Antibody Fv variants against small ubiquitin-related modifier

The target is small ubiquitin-related modifier: MAEEKPKEGVKTENDHINLKVAGQDGSVVQFKINRHTPLSKLMKAYCERQGLSMRQIRFRFDGQPINETDTPAQLATEDDDTIVVFQQQT

The starting Fv, numbered sequentially along each chain, is: VH: QVQLVQSGAEVKKPGASVKVSCKASGYTSTKYYINWVRQAPRQGLEWMGMILPVSGHTRYAQKFKDRVTMTRDTSTSTVYMELSSLRSEDTAVYYCARSEGIGKGYYSLKYWGQGTLVTVSS VL: DIVMTQTPLSLSVTPGQPASISCRSSESLYLEDGLHALYWYLHKPGQPPQLLIYLASKRASGVPDRFSGSGSGTDFTLKISRVEAEDVGVYYCMQDLDLPPTFGGGTKVEIK

This is the structural model for those sequences.
Amino acid sequence: MAEEKPKEGVKTENDHINLKVAGQDGSVVQFKINRHTPLSKLMKAYCERQGLSMRQIRFRFDGQPINETDTPAQLATEDDDTIVVFQQQT
Amino acid sequence: QVQLVQSGAEVKKPGASVKVSCKASGYTSTKYYINWVRQAPRQGLEWMGMILPVSGHTRYAQKFKDRVTMTRDTSTSTVYMELSSLRSEDTAVYYCARSEGIGKGYYSLKYWGQGTLVTVSS
Amino acid sequence: DIVMTQTPLSLSVTPGQPASISCRSSESLYLEDGLHALYWYLHKPGQPPQLLIYLASKRASGVPDRFSGSGSGTDFTLKISRVEAEDVGVYYCMQDLDLPPTFGGGTKVEIK
Repeated sequence: MAEEKPKEGVKTENDHINLKVAGQDGSVVQFKINRHTPLSKLMKAYCERQGLSMRQIRFRFDGQPINETDTPAQLATEDDDTIVVFQQQT
Repeated sequence: QVQLVQSGAEVKKPGASVKVSCKASGYTSTKYYINWVRQAPRQGLEWMGMILPVSGHTRYAQKFKDRVTMTRDTSTSTVYMELSSLRSEDTAVYYCARSEGIGKGYYSLKYWGQGTLVTVSS
Repeated sequence: DIVMTQTPLSLSVTPGQPASISCRSSESLYLEDGLHALYWYLHKPGQPPQLLIYLASKRASGVPDRFSGSGSGTDFTLKISRVEAEDVGVYYCMQDLDLPPTFGGGTKVEIK
């Protein structure tokens, strides 16, 4: 007789991806984030790690500016995709 | 080659809605943004919003956010822009435009549909 | 939103003469390495808009070399070295530094 096995845990593991954040200086910082978490968390973590202000930088993915409420799922990001950082001149 | 083909002209009464389609062809990739831009008579170009068809994610210009809805059908590579509560000032040619990446995260509107005239009159 | 201001509103040009169109943004459009988030389009009567210049100074493929873009920061210029009849239409600048993308008010170019 065939046995039942639940597969509930597979969905949870597939909800995380690794994203790279590339600075203009050639630096790369890698983040692991849930695909449904707002990218504002990643952007804030990057700014804290780099000693930067959110107002002084902009983030782009696939050529488009990223809004704070955008999620990896909404932007269809894939594992190891790169977000590019630009510093705003005044 | 790469083409964006829009649905035909429409005549509507104030208060109605219009739904314009934009079908993309000639690409192998499905990851691209479709933008909607309109031009009223004797006026300039006005960006209305955009959709990422692969996920359905949308962003709307503040002016239109309460009246515009963009959707997609990935099986036919078609996006739709619906504008509700039409007014006479919504009379315009509506364009869809596909962004073409330039590298390093830069973005330009290289491919445009032929335009759809929507006339709103009593 | 970033406001884009074009001047002049219209130009009337004798064929073969140069034309120059100005675009000013309310904020710097600088990205990196001298590149700016500024684009030029030509909207000819009866046709969809056509991309001419991207990143302020780079010509799109198929665009004649009589078109050139320049500028930095908040001030940008499109130049046509020798205006031809096919260049008639309305020229728009656009920025994509931030959402929403915004267009200038347009500059109509006519042959006199």

All structures and changes in binding described here are computed predictions, not laboratory measurements.

1. The first design carries heavy Y107R in CDR-H3, replacing a tyrosine that lies against target loop residues D62, G63 and Q64. Predicted binding is greatly reduced, and the starting Fv remains the working design. The variant cannot be placed reliably on the target, so its contacts are unknown. A charged side chain may suit this site poorly, even with the acidic D62 nearby.

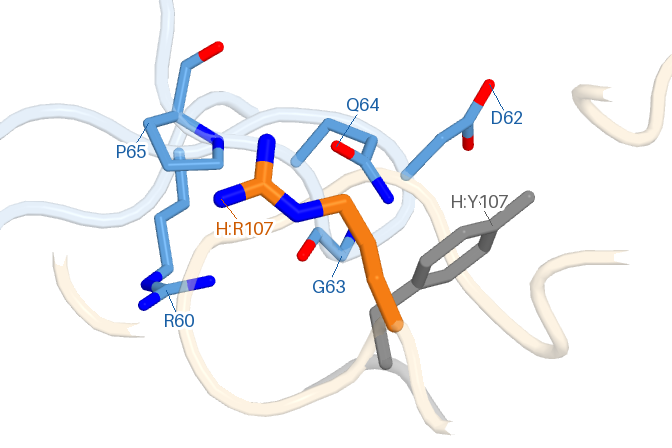
Heavy Y107R laid onto the earlier design's pose, with the old side chain in gray, the new one in orange and target R60 and D62 to P65 in blue. In every panel, a dashed line is a polar contact in that particular model; the discussion ignores those that don't recur across predictions.

2. Light D96 in CDR-L3 forms a salt bridge with target R60 and also hydrogen-bonds to it through its backbone. The mutation D96S is predicted to be very harmful and is dropped. No dependable model of the complex emerges. Serine could in principle keep the backbone bond but cannot supply the charge, which suggests that the salt bridge is an important anchor.

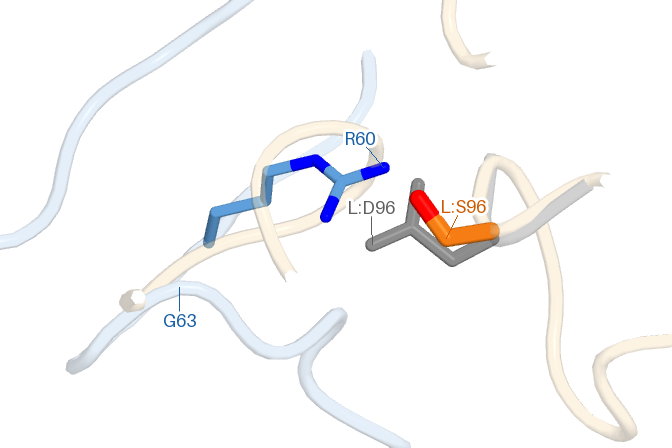
Light D96S laid onto the earlier design's pose, beside target R60 and G63.

3. Heavy G101P replaces a CDR-H3 glycine that has no consistent contact with the target. The modelled interface improves, and this becomes the working design. Proline rests against target D62, and heavy S99 gains a hydrogen bond to target Q64, although heavy K31, R59 and G105 lose bonds to the target backbone. The added packing may help, as may proline's restriction of a flexible loop.

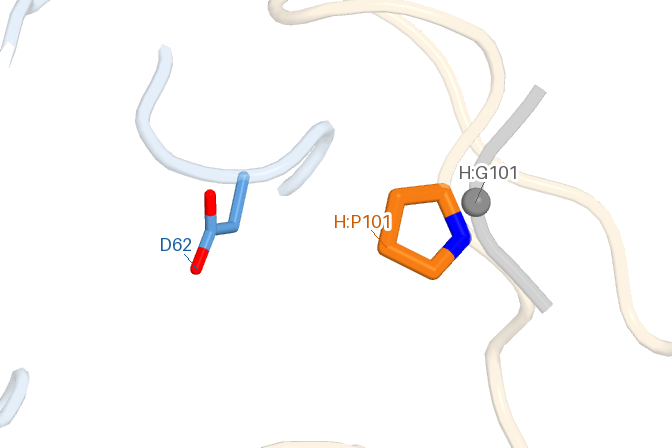
Heavy G101P beside target D62.

4. In CDR-L1, light Y30L exchanges a tyrosine lying against target Q89 for a smaller, aliphatic residue. Predicted binding is improved, and the mutation is carried forward. Leucine keeps the packing and adds a backbone-to-backbone hydrogen bond with Q89. Light S28 gains bonds to target Q88 and Q89, and heavy K31 pairs with target E78, while light L31 loses its bond to target Q24. Removing the ring probably lets the loop settle along the target's C-terminal stretch.

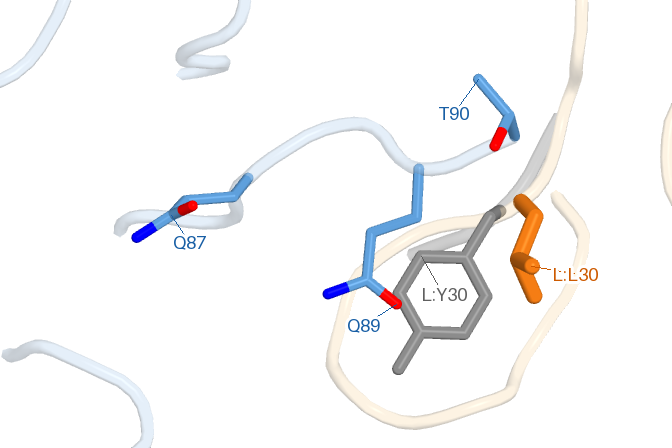
Light Y30L with target Q87, Q89 and T90.

5. Light D98W puts tryptophan in place of a CDR-L3 aspartate that forms a salt bridge with target R58. The modelled interface deteriorates sharply, so aspartate stays. The indole lies against R58, and heavy M50 gains contact with target Q64, but this packing apparently cannot replace a complementary charge beside the arginine.

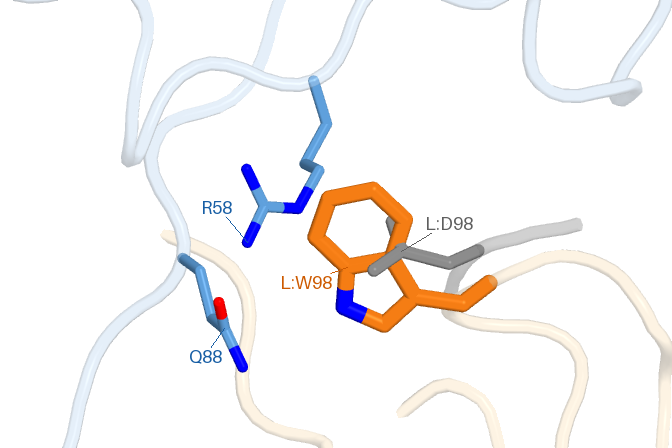
Light D98W with target R58 and Q88.

6. Heavy S99 in CDR-H3 hydrogen-bonds to target Q64, and S99T adds a methyl group while retaining the hydroxyl. The mutation is predicted to be very harmful and is not kept. Threonine only grazes Q64, and light E32 and D33 lose contact with target F86, although heavy M50 and R59 gain contacts. The branched side chain may be too bulky to position its hydroxyl as serine does.

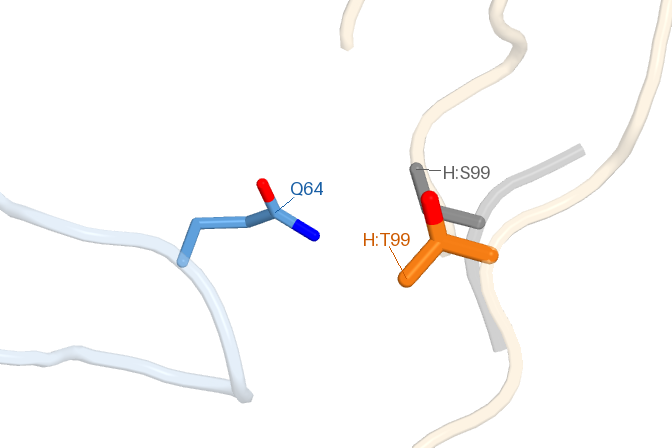
Heavy S99T beside target Q64.

7. Heavy Y106E introduces an acid where a CDR-H3 tyrosine rests on F86, in a strand of the target. Predicted binding is greatly reduced, and the working design stands. Glutamate hardly reaches F86, and contacts from heavy K31, G105 and Y107 to target E78, R60 and Q64, respectively, disappear. A carboxylate is probably a poor substitute for an aromatic ring against this nonpolar surface.

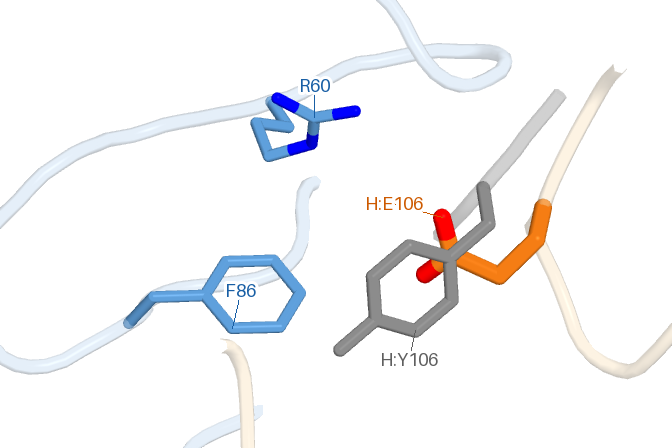
Heavy Y106E with target R60 and F86, the old binder laid onto the new pose.

8. Heavy H57 in CDR-H2 hydrogen-bonds to target D70 and lies against Q74 in a target helix. With H57L, the modelled interface deteriorates, so histidine is retained. Leucine preserves the packing against Q74, but its side chain cannot bond to D70. Other contacts are both gained and lost, though the missing polar partner for D70 is the simplest explanation.

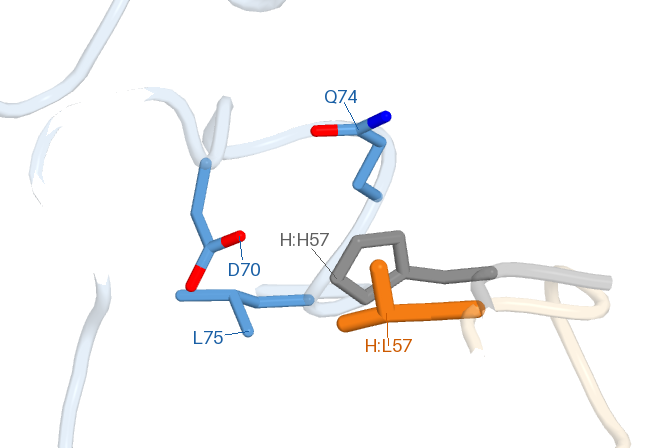
Heavy H57L with target D70, Q74 and L75.

9. Heavy S99E replaces the serine bonded to target Q64 with a longer, charged residue. The mutation is predicted to be very harmful and is discarded. The model gives no trustworthy binding arrangement from which to read contacts. Taken with the threonine variant, the result suggests that this position has little room for anything larger than serine.

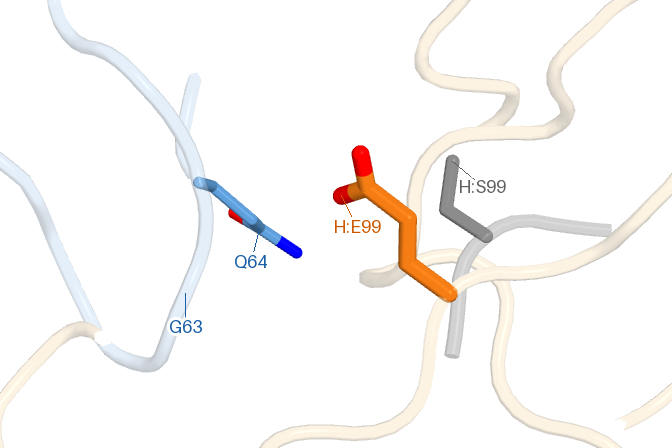
Heavy S99E with target G63 and Q64.

10. Heavy Y33W enlarges the CDR-H1 aromatic residue that sits against target Q64. Predicted binding is improved, and tryptophan joins the working design. It still contacts Q64, while heavy V54 now meets target A76 and heavy R59 regains its hydrogen bond to the backbone of target P65. The broader ring may cover the glutamine more fully and help seat the neighbouring CDR-H2.

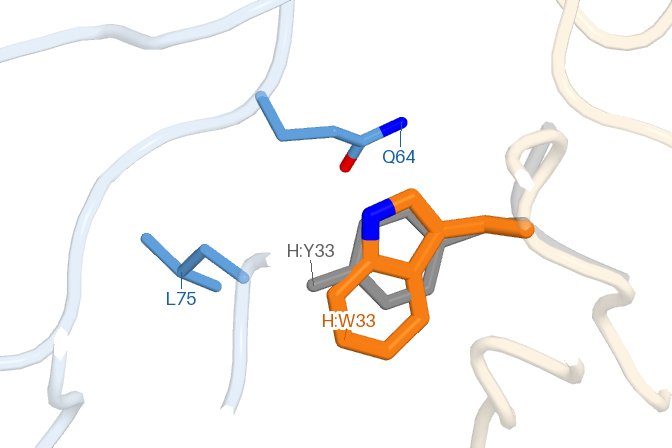
Heavy Y33W with target Q64 and L75.

11. Heavy G105V adds a side chain to a CDR-H3 glycine whose backbone hydrogen-bonds to target R60 in the working design. Predicted binding is essentially unchanged, and glycine is kept. Valine preserves that bond, and heavy K104 gains a backbone bond with target G63. Valine also contacts target F86, but heavy Y106 ceases to, so one nonpolar contact seems to be traded for another.

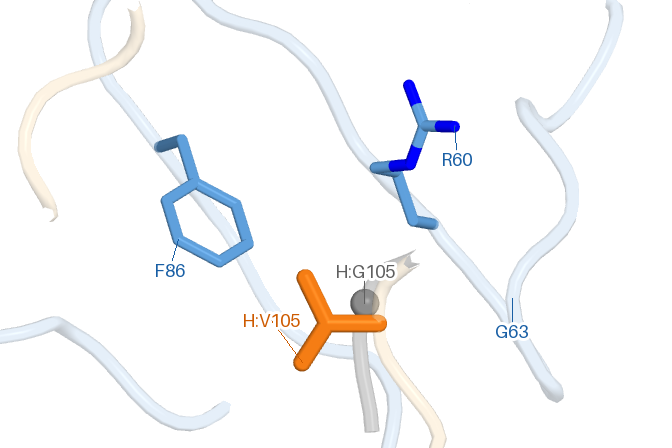
Heavy G105V with target R60, G63 and F86.

12. Heavy Y107D places a short acidic side chain where tyrosine now lies against target G63 and Q64. The modelled interface deteriorates severely, and the mutation is rejected. Aspartate touches G63 and hydrogen-bonds to Q64, but light E27 loses its links to target R58 and Q88, and light S28 its bond to target Q89. Since arginine also fares badly here, burying either charge against this loop may be costly.

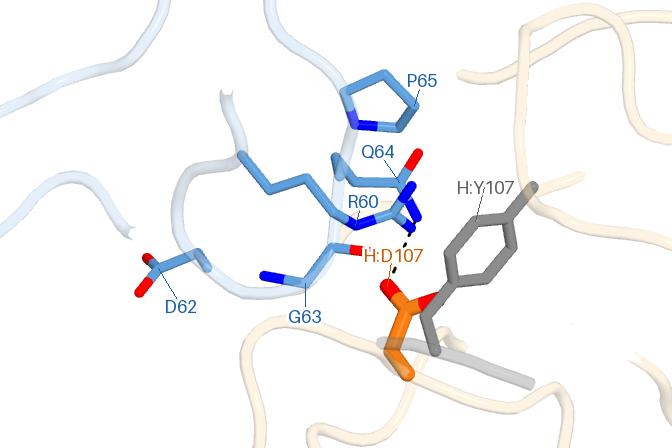
Heavy Y107D with target R60 and D62 to P65.

13. Heavy Y107Q replaces the same tyrosine, still against target G63 and Q64, with a neutral amide. The mutation is predicted to be helpful and enters the working design. Glutamine touches the same residues and nothing changes elsewhere, so the contacts do not explain the gain. The variants at this position together suggest that a ring is dispensable, whereas a charge is poorly tolerated.

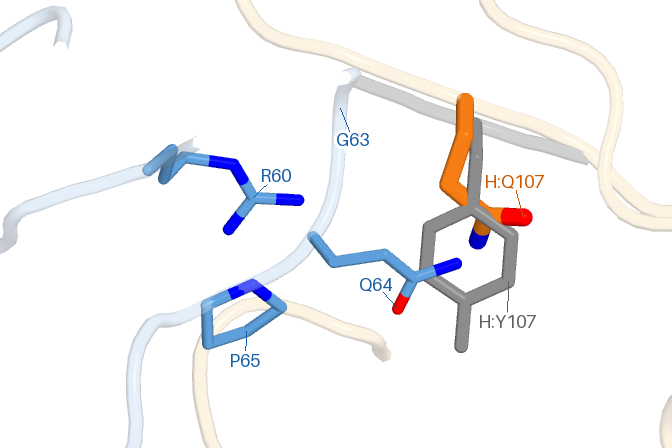
Heavy Y107Q with target R60, G63, Q64 and P65.

14. Heavy P101Y substitutes tyrosine for the CDR-H3 proline, which by now only brushes target D62. The modelled interface is about as good as before, and proline remains. Tyrosine lies against both D62 and G63 of the target. Its extra packing may offset the loss of proline's rigidity, leaving no net benefit.

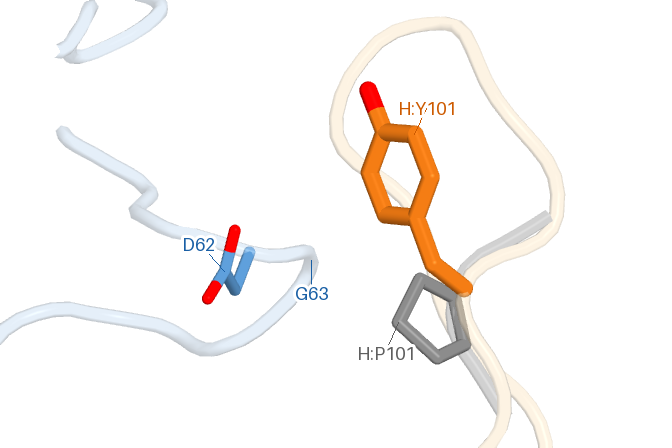
Heavy P101Y with target D62 and G63.

15. Heavy K31 in CDR-H1 forms a salt bridge with target E78, and K31R conserves its charge. The mutation is predicted to be harmless but offers no advantage, so it is not adopted. Arginine keeps the bridge, touches target A76 and bonds to its backbone, while light E27 loses a hydrogen bond to target Q88. Either basic residue appears adequate here.

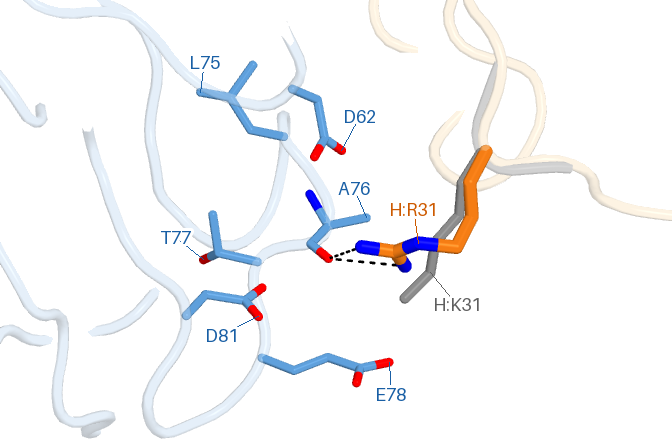
Heavy K31R with target D62, L75 to E78 and D81.

16. Heavy R59Y replaces a CDR-H2 arginine that pairs with target D70 and hydrogen-bonds to the backbone of target P65. Predicted binding is about the same, and the working design keeps arginine. Tyrosine gives up those interactions and rests against target N67, while heavy M50 gains contact with target Q64. The new packing may compensate, or this salt bridge may simply contribute little.

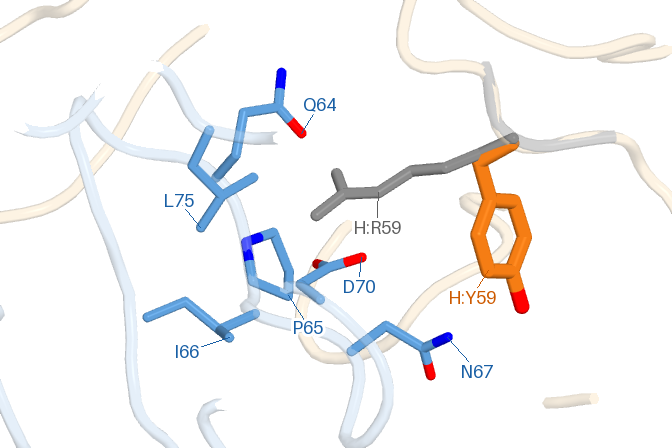
Heavy R59Y with target Q64 to N67, D70 and L75.

17. Heavy Y106L exchanges the tyrosine on target F86 for a nonpolar residue without a ring. Predicted binding is greatly reduced, so tyrosine stays. Leucine contacts target F86 and R60, yet heavy V54 parts from target A76, and light E27 loses its links to target R58 and Q88. With glutamate also disfavored, tyrosine's size and flat shape probably matter beyond hydrophobicity alone.

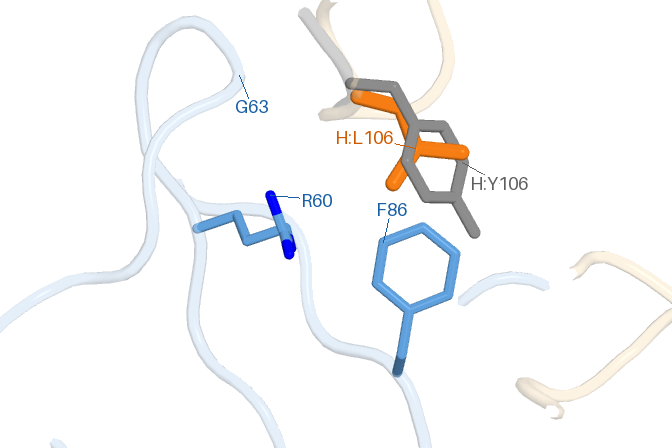
Heavy Y106L with target R60, G63 and F86.

The best design combines heavy Y33W, G101P and Y107Q with light Y30L. Its interface is modelled with confidence, and its predicted binding is greatly improved over that of the starting Fv.

Its sequence is: VH: QVQLVQSGAEVKKPGASVKVSCKASGYTSTKYWINWVRQAPRQGLEWMGMILPVSGHTRYAQKFKDRVTMTRDTSTSTVYMELSSLRSEDTAVYYCARSEPIGKGYQSLKYWGQGTLVTVSS VL: DIVMTQTPLSLSVTPGQPASISCRSSESLLLEDGLHALYWYLHKPGQPPQLLIYLASKRASGVPDRFSGSGSGTDFTLKISRVEAEDVGVYYCMQDLDLPPTFGGGTKVEIK

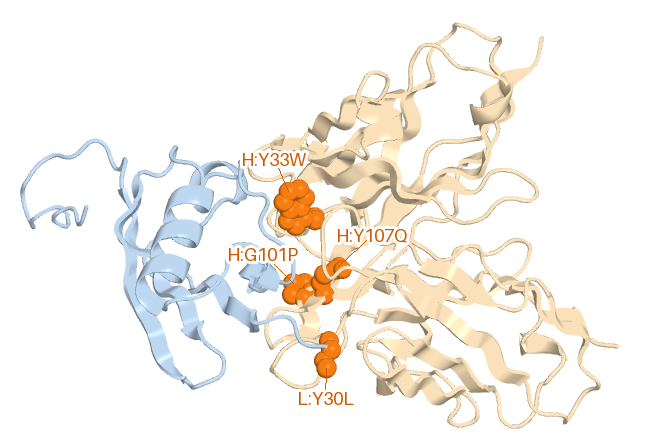
The whole final complex, with the target in pale blue, the binder in pale orange and the side chains that differ from the start as orange spheres.

Against this target, the predictions favor acidic residues at light 96 and 98, facing the strand residues R60 and R58, and tyrosine at heavy 106 against target F86. Around target G63 and Q64, they favor uncharged side chains of particular sizes: a broad tryptophan at heavy 33, a small, hydrogen-bonding serine at heavy 99 and glutamine at heavy 107. Histidine at heavy 57 provides a polar partner for target D70, and leucine at light 30 appears to allow backbone pairing with target Q89.

There is more latitude elsewhere in the heavy chain. Proline is preferred to glycine at 101, with tyrosine about equal to proline, and the model accepts lysine or arginine at 31, arginine or tyrosine at 59, and glycine or valine at 105. The predictions argue against removing the CDR-L3 acids, enlarging heavy S99, placing a charge at heavy 107, giving up the ring at heavy 106 or making heavy 57 nonpolar, even where the replacement still touches the target.